# A minibinder against bacterial phosphoglycerate mutase

The target was a bacterial 2,3-diphosphoglycerate-dependent phosphoglycerate mutase, an enzyme of glycolysis. Its site consisted mostly of loops and helices, with many lysines and arginines among acidic, polar and nonpolar residues.

Target sequence: MTIELYLIRHGIAAEPEAYTNDEERPLTSKGHQKTTKVGKQLRDKGLHFDLILTSPLVRARETAAILQQIGLGSQVEDFPSLAPEGNIQTWVTWLQERQEYSTGNECLALVGHQPDLANWAETLVWGEAQNKLILKKAGVIGLILPERGTPIGYSQLFLLTSPKWLI

Starting 72-residue binder: MEDFEDRILPLPEGNIVQIDGDKEENKVYLDFPYDGKQYEANVTPEEGEEMLKLKKDPDALLKWLLERAYPA

Predicted structure:
């Protein structure tokens, strides 16, 4: 049983001057367009997410909604630990519980923020954040997780790409 | 006018600023790490050209960015 994990940074968001609360800043028109193009490329390459978890911030939820609308995945859920400064261990616990009931290969997407997603990827691959991976807005990291046990330090990165390389 | 699409410039301590252009909205999007957090700024192409004059001075570039940045 193999789990593929895709970490996707939200698209370009509106400037804060128009929005009292940072968590409410939406995607710009450009952010929506680039996210749509990235998602269609992933879909056209045959990718489908069994579950999309998203940061509850509007710009992340809108990114996840785009992925859903173009057919990349039918289930989208808010996951508060994907908000900025969220704790990867909460997600690891969730994953391990999910693995107990899993019966086949699975493809998961996490929609979130920098530096958190890059730090999570590094923690999964090497056991700790290293500030070496650069993830652009609407960019994608792909990982293969171990079938059982902690994914921290035991995962393999197979993809790190920006929108320019996909679209 | 400079092409800002998908560029990077060096910042102190091995960091970089990511630069992307939007000709239709006449904007340059800037995106960089600082003090364990990610920041961004949206500037005009004219300001972007001013920024490029600092490309060989990472400390000055970071100062210029922080004066215009907000949390990403």
């Amino acid at each position: 049983m193999t789990i593929e994990l895709y970490l996707i940074r939200h698209g370009i968001a509106a400037e804060p001057e128009a929005y009292t609360n940072d968590e409410e800043r939406p995607l710009t028109s450009k952010g929506h367009q680039k996210t749509t193009k990235v998602g269609k490329q992933l879909r056209d390459k045959g990718l489908h997410f069994d579950l999309i978890l998203t940061s509850p911030l509007v710009r992340a939820r809108e990114t996840a909604a785009i992925l859903q609308q173009i057919g990349l995945g039918s289930q989208v859920e808010d996951f508060p630990s994907l908000a900025p400064e969220g704790n990867i261990q909460t997600w690891v616990t969730w994953l391990q519980e999910r693995q107990e009931y899993s019966t086949g290969n699975e493809c998961l997407a996490l929609v979130g923020h920098q530096p958190d997603l890059a730090n999570w990827a590094e923690t999964l691959v090497w056991g700790e954040a290293q500030n070496k991976l650069i993830l652009k807005k609407a960019g994608v990291i792909g990982l293969i997780l171990p079938e059982r046990g902690t994914p921290i330090g035991y995962s393999q990165l197979f993809l790190l790409t920006s929108p320019k390389w996909l679209i | 006018m400079e092409d800002f699409e998908d560029r990077i410039l060096p910042l102190p301590e091995g960091n970089i600023v990511q630069i992307d252009g939007d000709k239709e909205e006449n904007k340059v999007y800037l995106d960089f790490p600082y003090d364990g957090k990610q920041y961004e700024a949206n500037v005009t192409p004219e300001e972007g050209e001013e920024m490029l004059k600092l490309k060989k001075d990472p400390d000055a570039l970071l100062k210029w960015l922080l004066e215009r940045a907000y949390p990403a």

All structures and outcomes here were computed, and none was checked by experiment. Each step edited the best design so far, called the reference.

## The binder's tail and central strands

Step 1 made p.Tyr70Phe in the binder's tail, where tyrosine lay against target Glu15 and Pro16. Predicted binding improved, and the variant became the reference. Phenylalanine kept both contacts, suggesting that the hydroxyl was dispensable, although salt bridges also rearranged elsewhere.

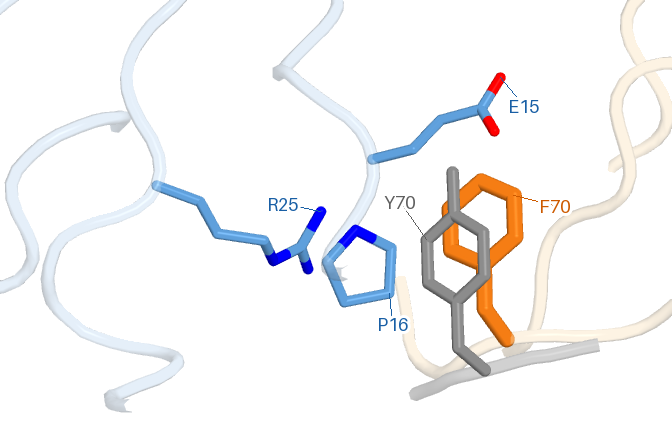
The p.Tyr70Phe edit, with the old side chain gray, the new one orange, and target Glu15, Pro16 and Arg25 blue. Throughout, dashed lines are the polar contacts of just the one model drawn; the text counts only contacts that most of the models share.

Step 2 combined p.Asp31Tyr, at a salt bridge to target Arg9, with p.Phe70Asn, at the ring touching target Glu15 and Pro16. The computed verdict was greatly reduced binding. The binder could not be placed reliably; losing the charge, the ring or both may have been responsible.

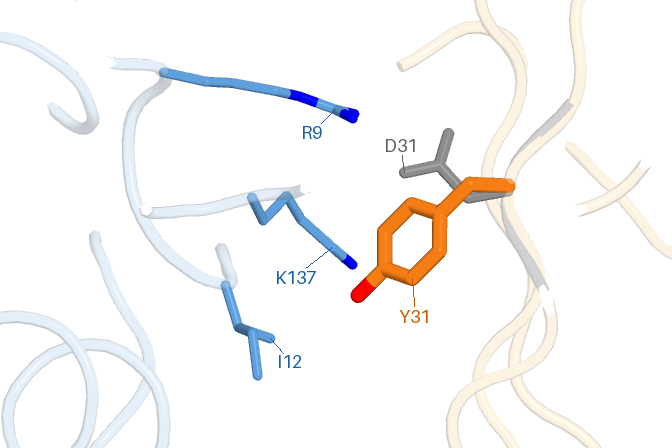
The p.Asp31Tyr edit overlaid on the earlier pose, near target Arg9, Ile12 and Lys137.

Step 3 paired p.Gln18Tyr with p.Gly36Ile. The glutamine had rested on target Ile134 and Lys136, while the glycine grazed target Pro115. Predicted binding moved sharply downward. No dependable pose emerged, but a branched residue may have strained the loop that glycine occupied.

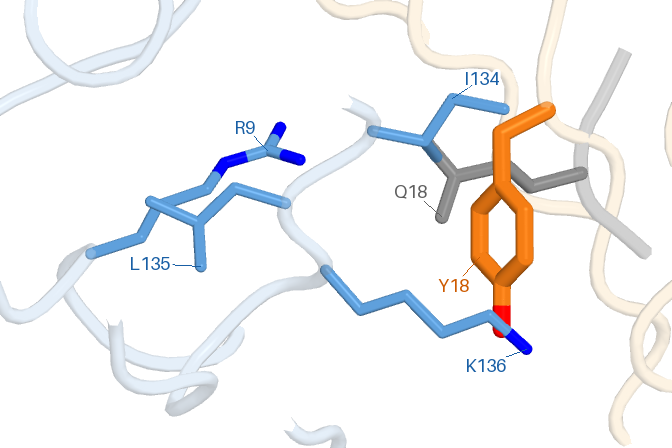
The p.Gln18Tyr edit overlaid on the earlier pose, near target Ile134, Leu135 and Lys136.

Step 4 made p.Asp20Glu, at a salt bridge to target Lys34, and p.Ala72Ser, where the backbone hydrogen-bonded to target Arg25 and Arg59. In simulations, the variant was predicted to bind more favorably than the reference, and replaced it. Those contacts persisted, and serine added a hydrogen bond to target Arg9. Either that bond or glutamate's reach could have helped.

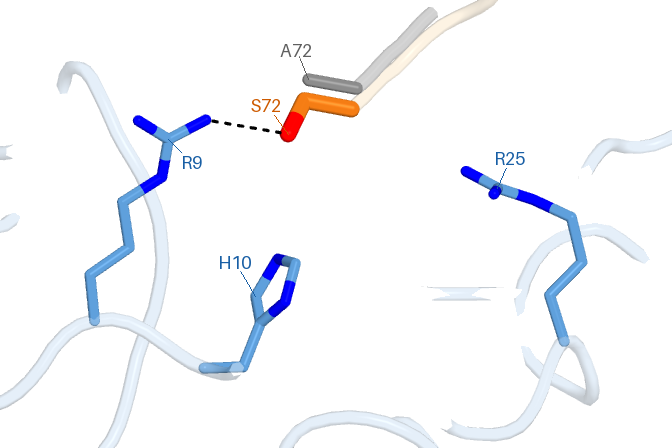
The p.Ala72Ser edit beside target Arg9, His10 and Arg25.

## The strand facing target Gln114 and Lys137

Step 5 joined p.Ile16Phe, at a contact with target Ile134, to p.Glu40Pro, at a salt bridge with target Lys137. The pair was predicted to be strongly unfavorable. The binder's placement became uncertain, perhaps because proline disrupted its strand or phenylalanine crowded the interface.

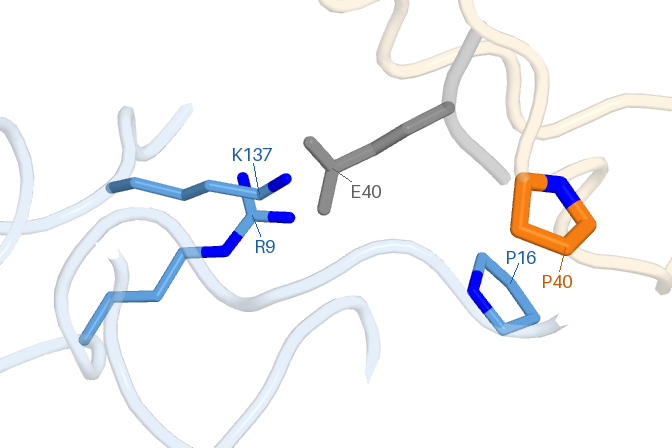
The p.Glu40Pro edit with target Arg9, Pro16 and Lys137.

Step 6 introduced p.Gln38Phe where glutamine leaned on target Gln114. Modelled binding worsened greatly. The ring touched target Arg9, Gln114 and Pro115, but this broader contact probably could not repay the loss of an amide in polar surroundings.

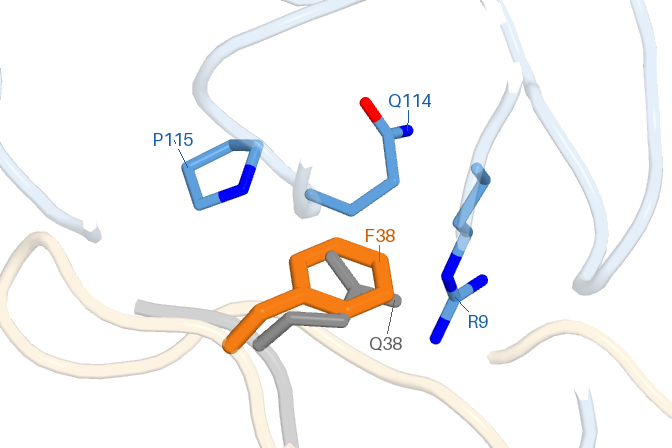
The p.Gln38Phe edit with target Arg9, Gln114 and Pro115.

Step 7 combined p.Glu40Asp, at the bridge to target Lys137, with p.Lys55Glu, at a helix position without lasting target contact. The verdict was improved predicted binding, and both edits were carried forward. Aspartate kept the bridge and binder Lys27 regained one with target Glu15, while binder Ser72 released target Arg9. The shorter acid may have fitted better, or the added negative charge may have suited this basic site.

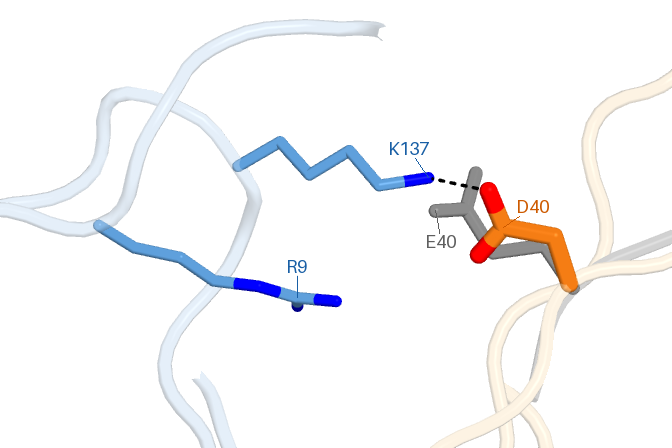
The p.Glu40Asp edit beside target Arg9 and Lys137.

Step 8 made p.Asp22Trp and p.Asp40Glu, changing acids paired with target Lys30 and Lys137, respectively. Expected binding fell steeply. Tryptophan lay against target Lys34, Lys164 and Ile167, and glutamate bridged target Arg9 and Lys137. Lost salt bridges, including binder Lys37 to target Glu85, may have outweighed these gains.

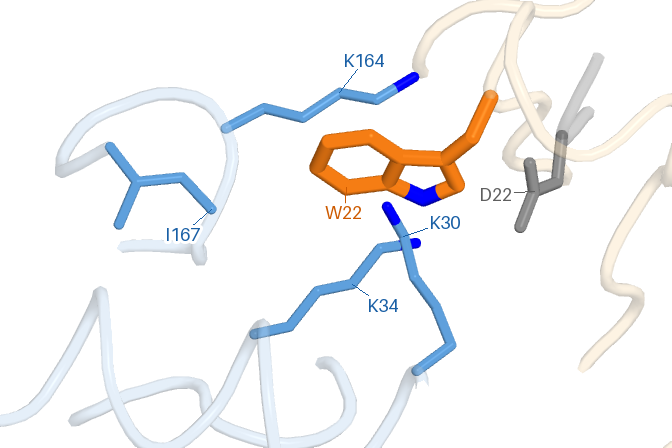
The p.Asp22Trp edit with target Lys30, Lys34, Lys164 and Ile167.

Step 9 tried p.Asp6Lys and p.Asp40Ala. Binder Asp6 had bridged target Lys136 and touched Lys164, while binder Asp40 paired with target Lys137. The variant was computed to bind far less favorably than the reference. Lysine found no stable partner and alanine only brushed target Lys137, consistent with a need for acids opposite these lysines.

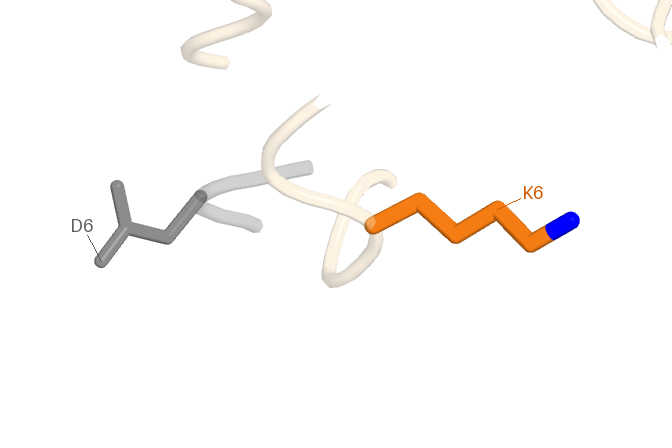
The p.Asp6Lys edit, with the old binder overlaid on the new pose.

## The contacts around target Ile134 and Ile12

Step 10 made p.Ile16Val where isoleucine met target Ile134. The edit had essentially no predicted effect, and the reference stayed. Valine preserved the contact, so the extra carbon apparently mattered little.

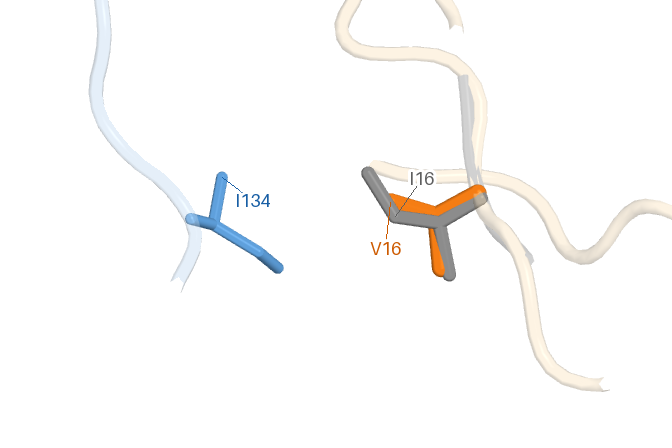
The p.Ile16Val edit beside target Ile134.

Step 11 combined p.Gln18Tyr, at another contact with target Ile134, and p.Asn42Thr, at a hydrogen bond to target Glu15. Predicted binding held, and neither edit was kept. Tyrosine moved onto target Lys136, and threonine touched Glu15 without the bond. Gains and losses around target Lys30 may have balanced. Tolerance of tyrosine here cast suspicion on p.Gly36Ile in step 3, without isolating it.

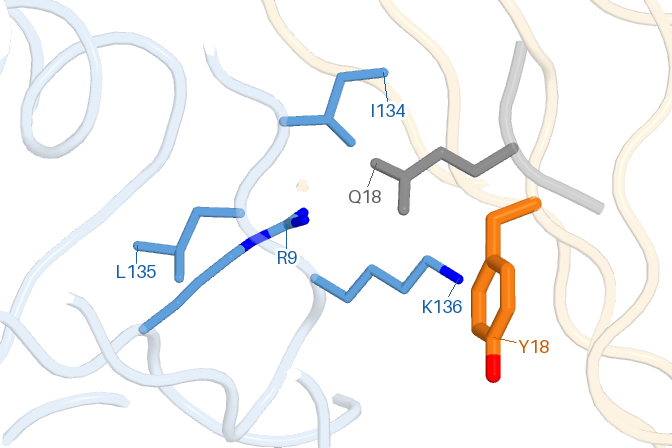
The p.Gln18Tyr edit with target Arg9, Ile134, Leu135 and Lys136.

Step 12 paired p.Asp6Asn, at the bridge to target Lys136, with p.Tyr29Asp, where the ring covered target Ile12. The computed verdict was much weaker binding. Asparagine made only a hydrogen bond to Lys136, aspartate lost touch with the target, and binder Glu20 no longer bridged target Lys34. Poorer charge pairing and lost nonpolar packing were both plausible causes.

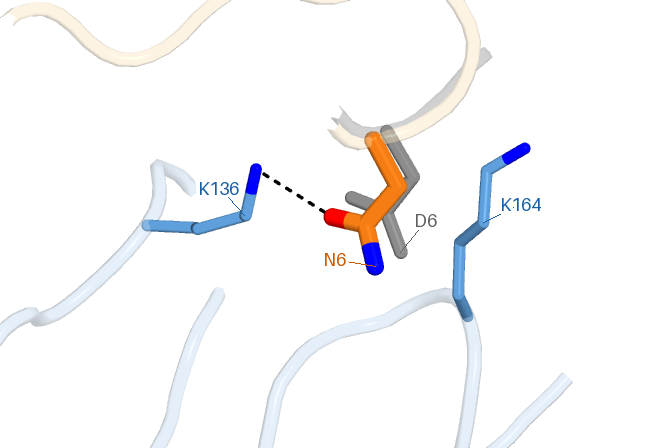
The p.Asp6Asn edit beside target Lys136 and Lys164.

## The tail and the sheet's polar contacts

Step 13 made p.Gly14Ala and p.Ser72Tyr. Glycine had skimmed target Asn131, and serine's backbone had bonded to target Arg59. Modelled binding turned sharply downward. The binder shifted, alanine made no steady contact, and tyrosine only grazed target Asp22 and Arg25, possibly being too bulky for serine's place.

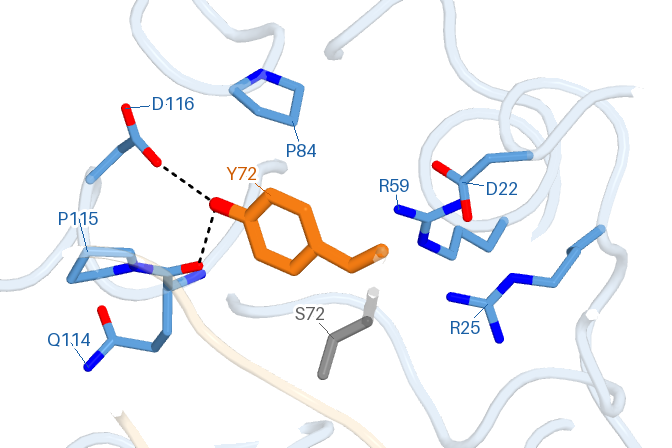
The p.Ser72Tyr edit near target Asp22, Arg25 and Arg59, with the old binder overlaid on the new pose.

Step 14 introduced p.Gln38Leu at the contact with target Gln114. In simulations, this variant was predicted to bind much less favorably than the reference. Leucine kept the contact, though binder Asn15 lost its hydrogen bond to target Asn131. As with phenylalanine, a nonpolar replacement seemed ill suited here.

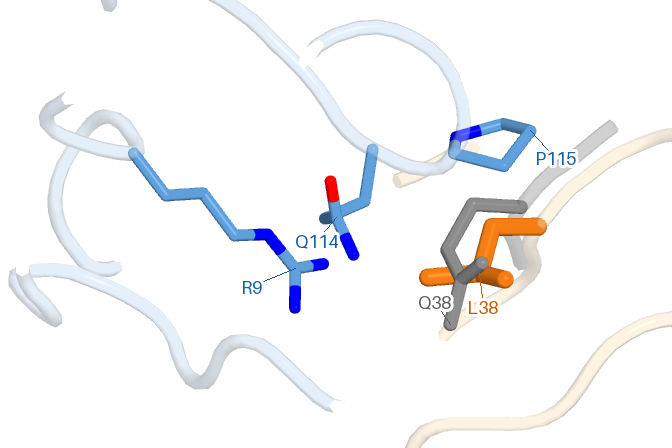
The p.Gln38Leu edit with target Arg9, Gln114 and Pro115.

Step 15 combined p.Asn42His, at the hydrogen bond to target Glu15, with p.Phe70His, at the ring against target Glu15 and Pro16. The prediction was strongly unfavorable. Both histidines retained those contacts, leaving no clear local explanation, although salt bridges to target Lys30 and Glu85 were lost elsewhere.

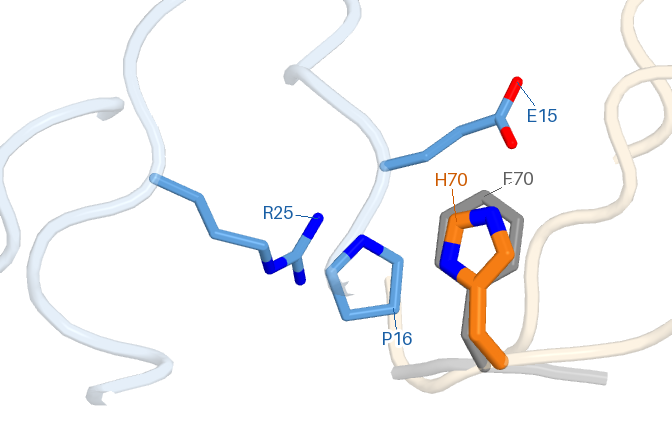
The p.Phe70His edit beside target Glu15, Pro16 and Arg25.

Step 16 made p.Asn15Gln, at the hydrogen bond to target Asn131, and p.Ser72Gln, at the backbone bond to target Arg59. Predicted binding worsened greatly. Binder Gln15 scarcely reached Asn131, whereas binder Gln72 added bonds to target Arg9 and Arg25. The longer side chains may have disturbed the wider fit, since salt bridges also changed elsewhere.

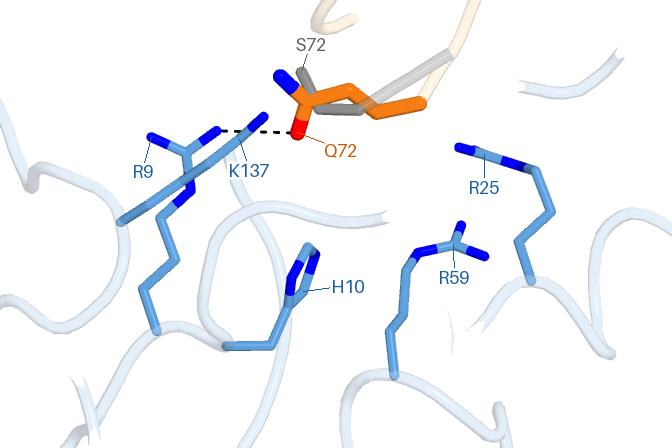
The p.Ser72Gln edit with target Arg9, Arg25 and Arg59.

Step 17 paired p.Asp31Glu, at the bridge to target Arg9, with p.Ser72Ala, at the backbone bond to target Arg59. The modelled verdict was reduced binding. Both interactions survived, but contacts with target Asn131, Ile134 and Lys136 were lost, hinting at a subtle change in how the binder sat.

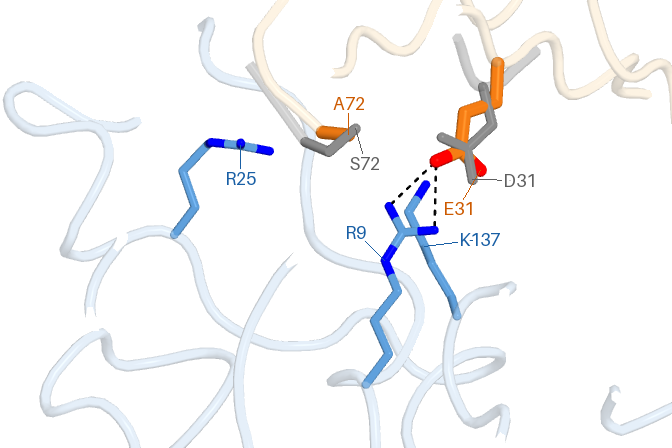
The p.Ser72Ala and p.Asp31Glu edits with target Arg9, Arg25 and Lys137.

## The whole interface

The best design came from step 7 and carried p.Asp20Glu, p.Glu40Asp, p.Lys55Glu, p.Tyr70Phe and p.Ala72Ser. It was predicted to bind far better than the start, with a confidently modelled interface.

Final sequence: MEDFEDRILPLPEGNIVQIEGDKEENKVYLDFPYDGKQYDANVTPEEGEEMLKLEKDPDALLKWLLERAFPS

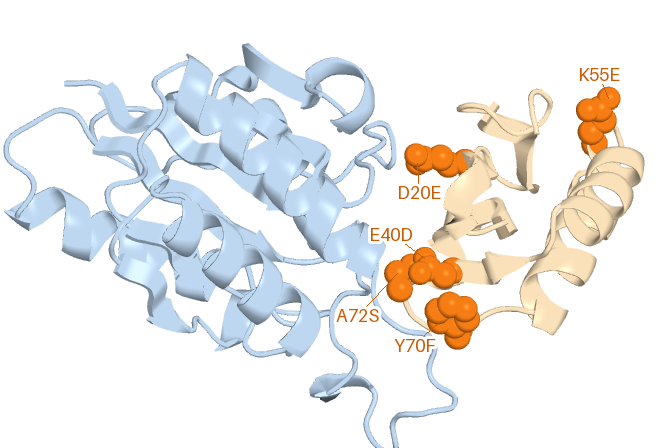
The final complex, with the target pale blue, the binder pale orange and changed side chains as orange spheres.

The predictions favored binder acids facing the target's bases: Asp6 at Lys136, Glu20 at Lys34, Asp22 and Glu24 at Lys30, Asp31 at Arg9, and Asp40 at Lys137. Binder Lys27 and Lys37 complemented target Glu15 and Glu85. Nonpolar packing came from binder Phe70 near target Pro16, binder Tyr29 on target Ile12, and isoleucine or valine at binder position 16 on target Ile134. The preferred polar residues on the binder were Gln38, Asn15, Asn42 and a small Ser72.

The predictions argued most directly against nonpolar replacements for binder Gln38. Paired edits also cautioned against removing interface acids, putting proline in a strand, or enlarging the binder's loop glycines and terminal residue. Extra contacts alone did not ensure better predicted binding.